# Sequence changes in a nanobody against a SpoVG family protein

The target is a SpoVG family protein from Bacillota: MNRQQNAVRPSESPPMEIEVKIYRPSPKGPVLADASVTLNGCFAIRGVQVREGKNGPFISMPSRQVRGEYRDICFPCTREFKQSFDQAVLNAYRMELTQDMEQPPEEQLEQDGPALGGMTM

The starting nanobody, numbered sequentially along its chain: EVQLLESGGGLVQPGGSLRLSCAASGRTSSIFLMAWFRQAPGKERELVSEITNDGKTNYADSVKGRFTISRDNSKNTLYLQMNSLKPEDTAVYYCNAARRRRRSVFSYWGQGTLVTVSS

Co-folded model of the target and the binder:
Amino acid sequence: MNRQQNAVRPSESPPMEIEVKIYRPSPKGPVLADASVTLNGCFAIRGVQVREGKNGPFISMPSRQVRGEYRDICFPCTREFKQSFDQAVLNAYRMELTQDMEQPPEEQLEQDGPALGGMTM
Amino acid sequence: EVQLLESGGGLVQPGGSLRLSCAASGRTSSIFLMAWFRQAPGKERELVSEITNDGKTNYADSVKGRFTISRDNSKNTLYLQMNSLKPEDTAVYYCNAARRRRRSVFSYWGQGTLVTVSS
Repeated sequence: MNRQQNAVRPSESPPMEIEVKIYRPSPKGPVLADASVTLNGCFAIRGVQVREGKNGPFISMPSRQVRGEYRDICFPCTREFKQSFDQAVLNAYRMELTQDMEQPPEEQLEQDGPALGGMTM
Repeated sequence: EVQLLESGGGLVQPGGSLRLSCAASGRTSSIFLMAWFRQAPGKERELVSEITNDGKTNYADSVKGRFTISRDNSKNTLYLQMNSLKPEDTAVYYCNAARRRRRSVFSYWGQGTLVTVSS
């Protein structure tokens, strides 16, 4: 049975901002990094991981065990967003891995610290 | 925050040319990578071309020699010059940018602009 192709249309809604923070990046698996992802500056997902797979790194979402099976607690539910989400996390991992191997990021830049973090008391 | 706004899409005949633009606004100074992706009907979104902040480029094999990516840093604008267009180039084209701030990497997407190549 032949069907017309689904047309792809430009989105009418604002694109989602994806912020990724990488923790403990490693060039070797099975866990290559932990990540937190913040969507639109207002929804945080913790427990995201970059893991080593047979075809390269992949993104593992936080999950819980339900009746003996693991199920993702949250996940990109469209193909378009999954591609955007995974690309954002992988790009962040590769950037942080390079910075850790060459020069670590300067941690004192943009500290949102209390008065103790650099204020005279 | 970075906003990306694509323009330049439209209907063009095979063999024709189009130039896509992506204007970036907001915190653009720390963008280290910009790219064009496309999604044709019934297909996965695919990388078309990318350019780093220092001007290194990469192209999908299917567009090499026909498409040219460039970036005007003074205008914070990404371009894609598309020549010798074919019906298989029909897709929604998306602008993508990656920006770094401290320990965070931010990924931004535009809304897309439709390119239709048909006779």

All structures and outcomes here are computed, not measured, with the effect of each substitution inferred from the predicted interface.

1. With glycine in place of Ser107 in the binder's CDR3, the complex is predicted to form far less readily. The serine makes a backbone-to-backbone hydrogen bond with target Ile18 and rests against target Ala88, whereas the variant cannot be placed reliably. Glycine may both give up that packing and make the backbone too flexible. The starting design remains the baseline.

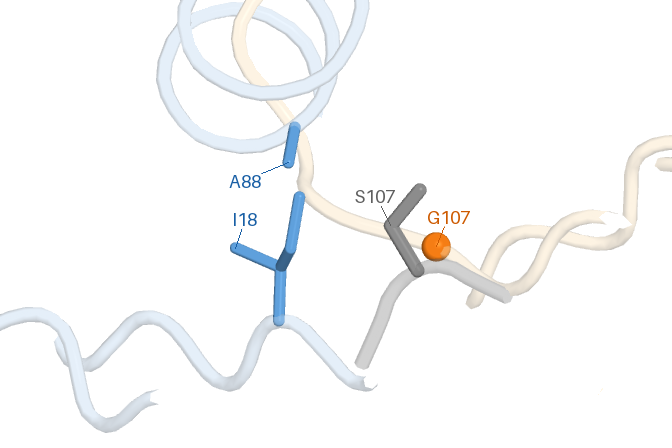
Glycine in place of Ser107, overlaid on the earlier pose near target Ile18 and Ala88, with the old side chain gray, the new residue orange and the target blue. These views use one predicted model apiece and draw its polar contacts as dashes; the description keeps to bonds found in a majority of the models.

2. For the design with lysine in place of Arg100 in CDR3, predicted binding improves. Lysine keeps the arginine's contacts with the target: packing against Met95, a salt bridge to Glu96 and a hydrogen bond to Gln99. The pose shifts, and binder Gln111 loses its backbone hydrogen bond to target Ser11, so the contacts do not explain the gain. This design becomes the baseline.

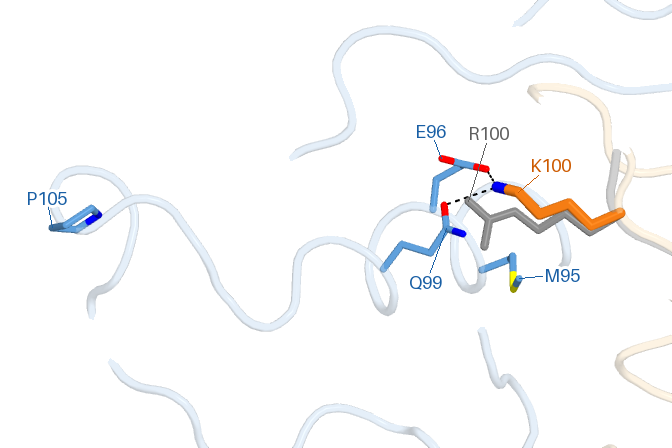
Lysine in place of Arg100, with target Met95, Glu96, Gln99 and Pro105.

3. Introduced into the baseline, leucine in place of Phe106 in CDR3 produces a large loss in predicted binding. Phenylalanine lies against Glu17 and Glu19 of the target, while the leucine design has no dependable pose. Both residues are hydrophobic, but a flat ring may cover the glutamates' carbon stems better than a smaller, branched side chain. Phe106 stays.

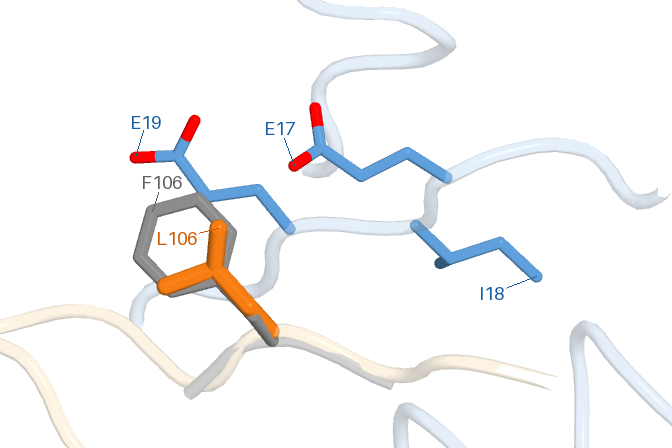
Leucine in place of Phe106, overlaid on the earlier pose, with target Glu17, Ile18 and Glu19.

4. Isoleucine in place of Asn53 in CDR2 is predicted to be a neutral change. Although the pose moves, neither residue touches the target consistently, which may be why trading a polar side chain for a hydrophobic one matters little. The substitution is not kept.

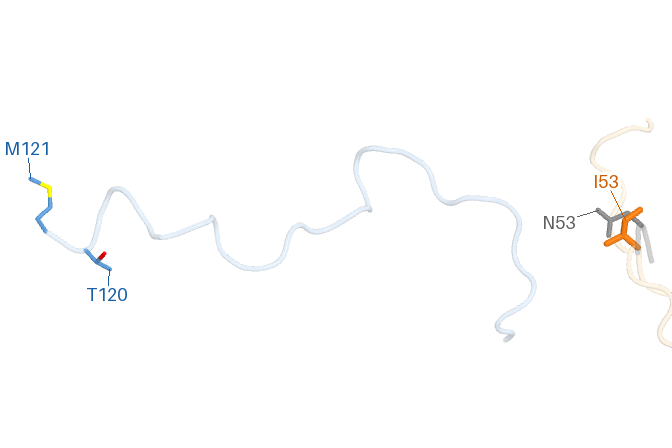
Isoleucine in place of Asn53, with target Thr120 and Met121.

5. The outcome of histidine in place of Ser107 in CDR3 is a large loss of predicted binding. The serine's contacts with target Ile18 and Ala88 give way to an uncertain pose. Those neighbors are nonpolar, and may offer no partners for the polar nitrogens of the histidine ring. The baseline is unchanged.

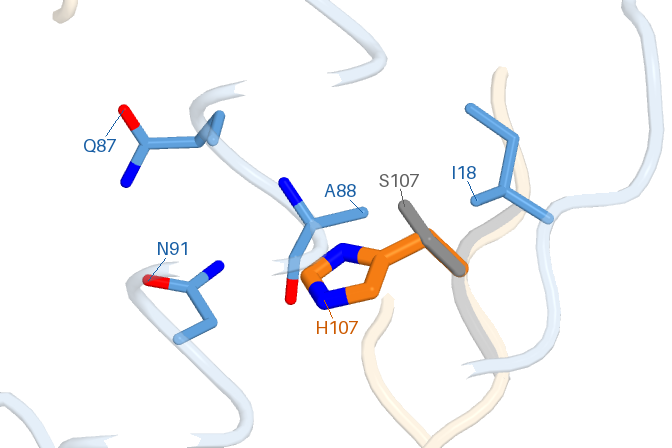
Histidine in place of Ser107, overlaid on the earlier pose, with target Ile18, Gln87, Ala88 and Asn91.

6. With glycine in place of Lys56 in CDR2, the complex is expected to form about as readily. The position has no stable target contact before or after. In the shifted pose, binder Glu50 gains a salt bridge to target Arg94, but this brings no net advantage, and the baseline keeps Lys56.

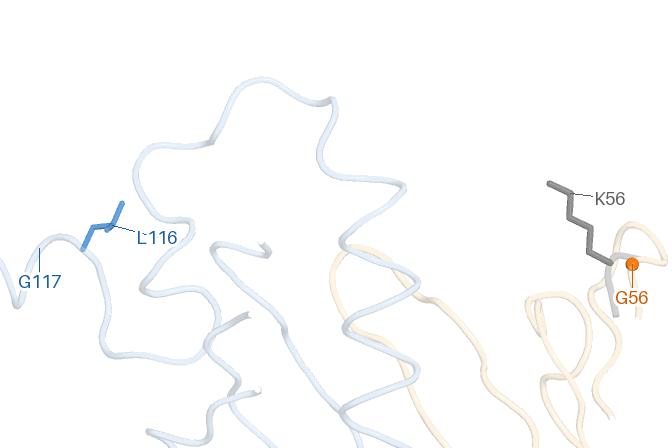
Glycine in place of Lys56, with target Leu116 and Gly117.

7. For the design with aspartate in place of Ser107 in CDR3, predicted binding deteriorates sharply. Serine pairs with the backbone of target Ile18 and touches target Ala88, but no trustworthy arrangement emerges with aspartate. Stripping water from a charged group is costly, and this largely nonpolar site probably cannot repay the cost. The substitution is dropped.

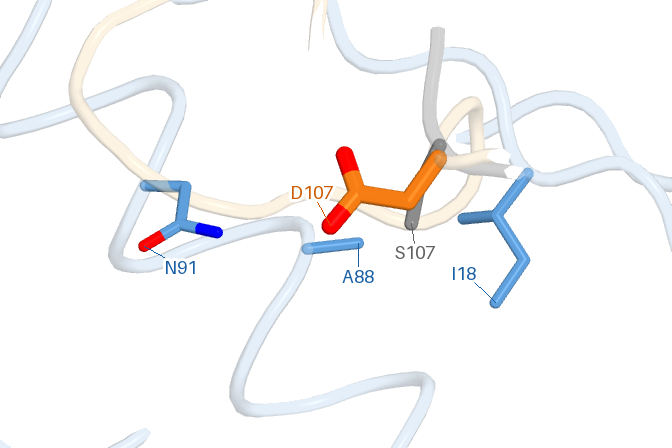
Aspartate in place of Ser107, overlaid on the earlier pose, with target Ile18, Ala88 and Asn91.

8. Introduced together into the baseline, methionine in place of Phe32 (CDR1), proline in place of Thr52 (CDR2) and threonine in place of Tyr108 (CDR3) produce no net change in predicted binding. Methionine preserves the packing against target Met95, and position 52 makes no lasting contact either way. Threonine hydrogen-bonds to target Glu17, which the tyrosine leans against. As the pose shifts, binder Arg99 gains a salt bridge to the same glutamate. Gains and losses could be cancelling, and none of the three is carried forward.

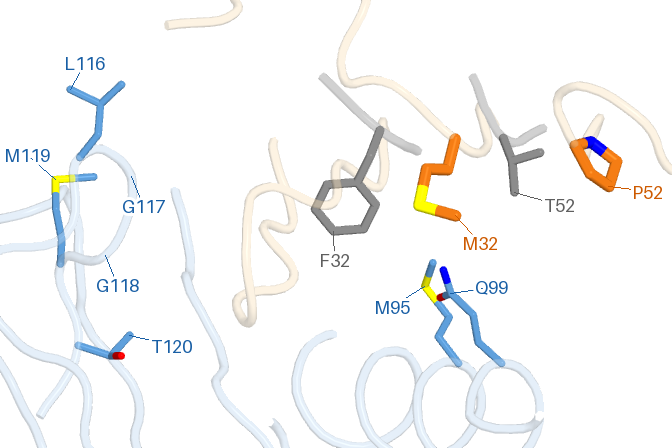
Methionine in place of Phe32 and proline in place of Thr52, with target Met95, Gln99 and Leu116 through Thr120.

9. Lysine in place of Asn58 in CDR2 is predicted to give a better binder. The asparagine has no regular target contact, and the lysine sits near target Arg94, where like charges would ordinarily repel. However, the pose shifts: binder Glu50 forms a salt bridge to that arginine, and binder Gln111 regains its backbone bond to target Ser11. The benefit may be indirect, though the same salt bridge comes with no gain in design 6. Lys58 joins the baseline.

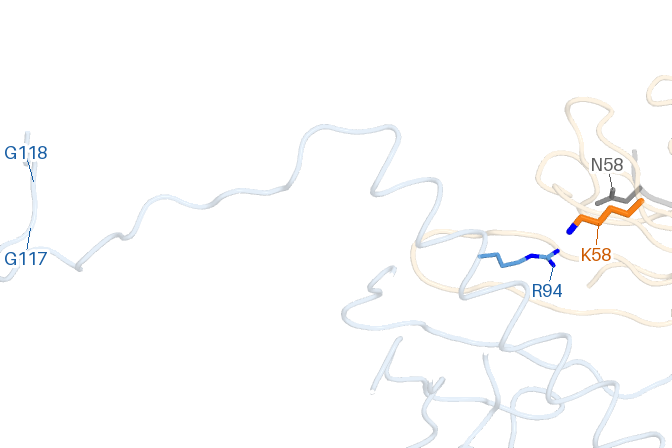
Lysine in place of Asn58, with target Arg94, Gly117 and Gly118.

10. The outcome of asparagine in place of Phe106 in CDR3 is a steep loss of predicted binding. Without the ring over target Glu17 and Glu19, the binder's placement becomes unreliable. A small polar residue thus fares much like leucine, suggesting that the broad aromatic face is what counts. The baseline retains Phe106.

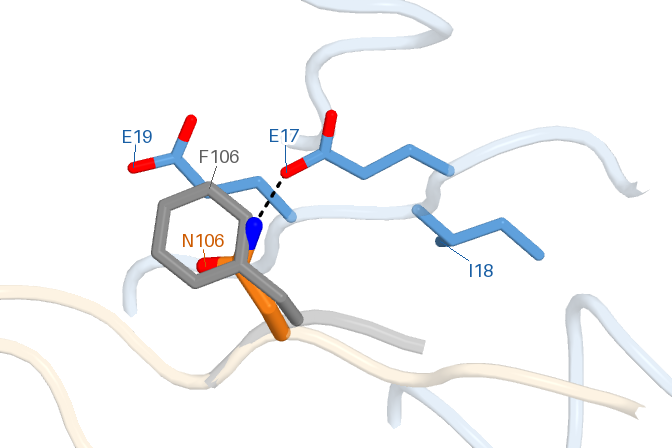
Asparagine in place of Phe106, with target Glu17, Ile18 and Glu19.

11. With arginine in place of Asp54 (CDR2), asparagine in place of Arg103 and phenylalanine in place of Ser107 (both CDR3), the complex is predicted to form more readily. Phe107 keeps the backbone bond to target Ile18 and extends the packing from target Ala88 to Val20, Asn91 and Ala92. Position 54 remains without a consistent partner, while position 103 gives up packing against target Tyr23 and only grazes target Val20 and Lys21. In the altered pose, binder Val105 reaches target Met95, and binder Glu44 loses its contacts with target Arg79 and Gln83. A nonpolar ring filling the space between the target's strand and helix is a plausible cause of the gain, but no design isolates it. All three substitutions enter the baseline.

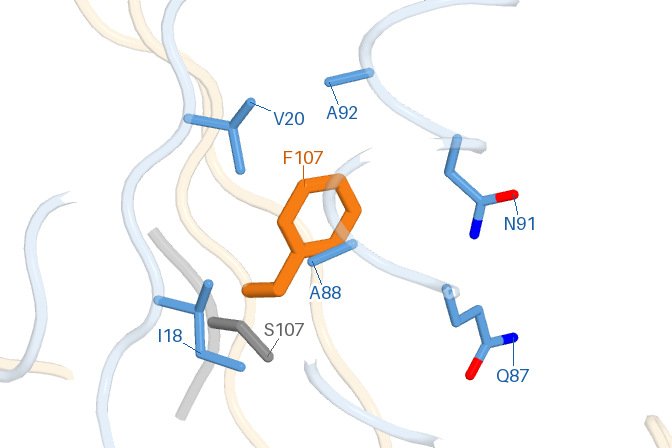
Phenylalanine in place of Ser107, with target Ile18, Val20, Gln87, Ala88, Asn91 and Ala92.

12. For the design with valine in place of Tyr108 in CDR3, predicted binding deteriorates greatly. Tyrosine both presses against and hydrogen-bonds to target Glu17, whereas valine yields no credible pose. Threonine, similar in shape to valine, makes a hydrogen bond there and is tolerated in design 8. That hints that a hydroxyl matters, although the two designs also differ elsewhere. Tyr108 stays.

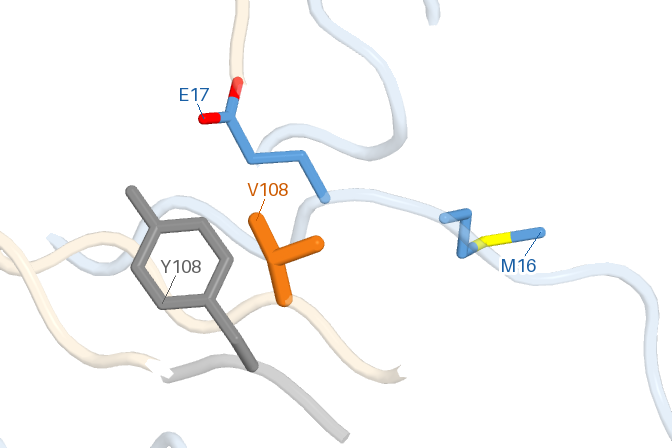
Valine in place of Tyr108, with target Met16 and Glu17.

13. Introduced into the baseline, serine in place of Arg27 in CDR1 produces a loss in predicted binding. The pose changes, but neither residue holds a contact with the target, so the contacts leave the loss unexplained. Arg27 is retained.

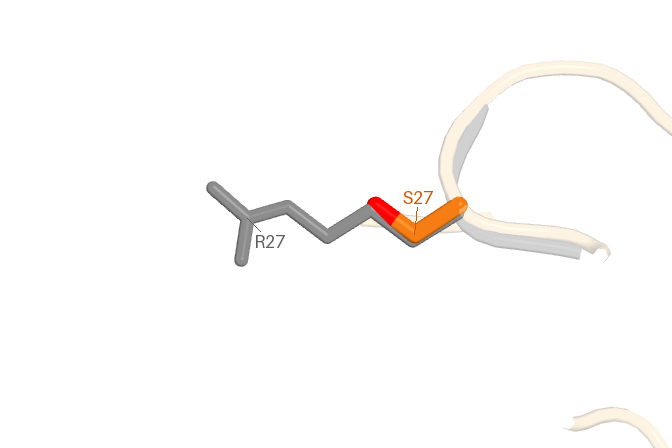
Serine in place of Arg27, with the earlier binder overlaid on the new pose and no target residue near enough to draw.

14. Histidine in place of Lys100 in CDR3 is predicted to give a far worse binder. In the current baseline, lysine hydrogen-bonds to target Gln99, while the histidine design has no well-defined pose. Histidine is shorter than lysine or arginine and mostly uncharged, so it may lack the reach or charge suited to this acidic region of the target. Lys100 stays.

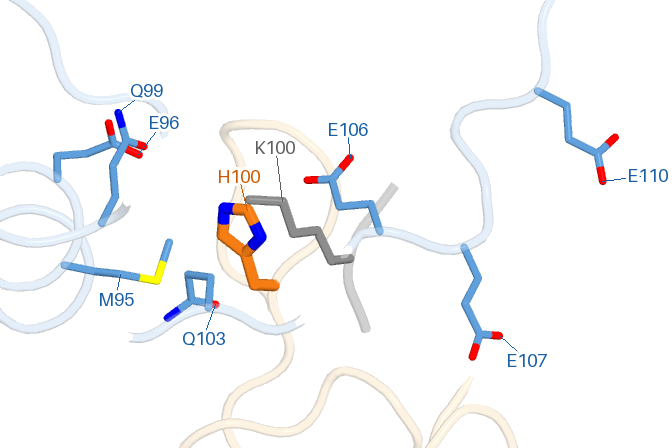
Histidine in place of Lys100, with target residues including Met95, Glu96, Gln99, Glu106 and Glu107.

15. The outcome of phenylalanine in place of Ser29 in CDR1 is a gain in predicted binding. Neither residue engages the target steadily, but the pose shifts. Binder Gln39 now touches target Gln83, and binder Arg45 adds packing and a backbone hydrogen bond with target Gln87. Meanwhile, binder Phe32 and Val92 lose their packing against target Met95 and Val8, respectively. The effect appears indirect, and how the ring causes it is unclear. Phe29 joins the baseline.

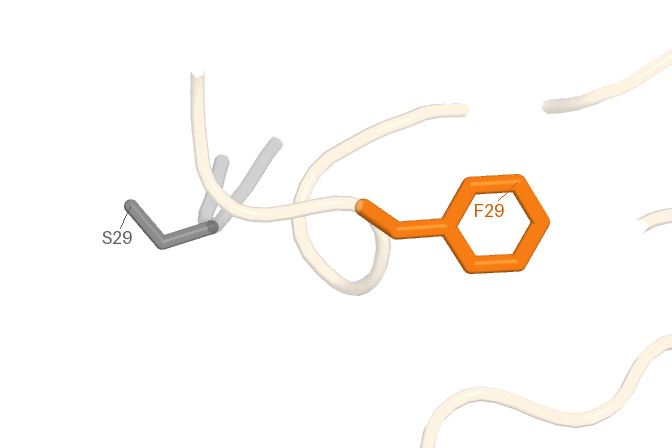
Phenylalanine in place of Ser29, with the earlier binder overlaid on the new pose and no target residue near enough to draw.

16. With tyrosine in place of Arg102, leucine in place of Val105 and proline in place of Phe106, all in CDR3, the complex is predicted to form far less readily. In the baseline, Arg102 makes a backbone hydrogen bond with target Glu106, Val105 pairs with the backbone of target Val20 and touches target Ala92, and Phe106 covers target Glu17 and Glu19. The variant cannot be positioned with confidence. Proline removes the aromatic ring and may distort the backbone pairing, though the other substitutions could also contribute. None is kept.

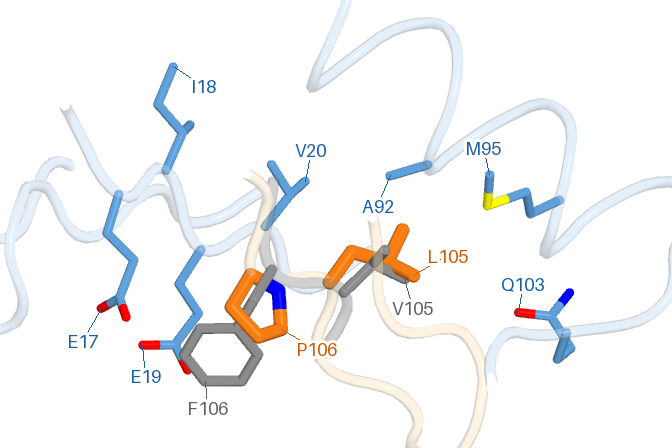
Leucine in place of Val105 and proline in place of Phe106, overlaid on the earlier pose, with target Glu17 through Val20, Ala92, Met95 and Gln103.

The best overall is design 15, which carries Phe29, Arg54, Lys58, Lys100, Asn103 and Phe107. Its interface is modelled with confidence, and its predicted binding is far better than that of the starting nanobody.

Its sequence: EVQLLESGGGLVQPGGSLRLSCAASGRTFSIFLMAWFRQAPGKERELVSEITNRGKTKYADSVKGRFTISRDNSKNTLYLQMNSLKPEDTAVYYCNAARKRRNSVFFYWGQGTLVTVSS

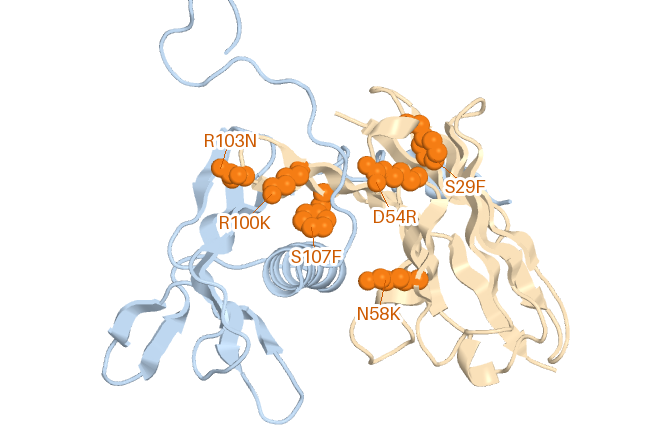
The whole final complex, with the target pale blue, the binder pale orange and the side chains that differ from the start as orange spheres.

The predictions favor a binder whose CDR3 runs along the target's strand, with binder positions 105 and 107 bonded to the backbone of target Val20 and Ile18. The preferred side chains in this stretch are phenylalanine at 106, over target Glu17 and Glu19, and a hydrogen-bonding residue such as tyrosine at 108. Position 107 accepts serine, while phenylalanine there packs more widely between strand and helix, though its separate benefit is untested. Position 100 does best with a long, positive side chain, lysine ahead of arginine.

Outside CDR3, binder Phe37, Gln39, Arg45, Glu50 and Trp109 meet the target's helical surface from Glu80 to Arg94. The predictions also favor binder Arg27, Phe29 and Lys58, for reasons that their direct contacts do not reveal. They argue against glycine, histidine or aspartate at 107, losing the aromatic ring at 106, valine at 108 and histidine at 100.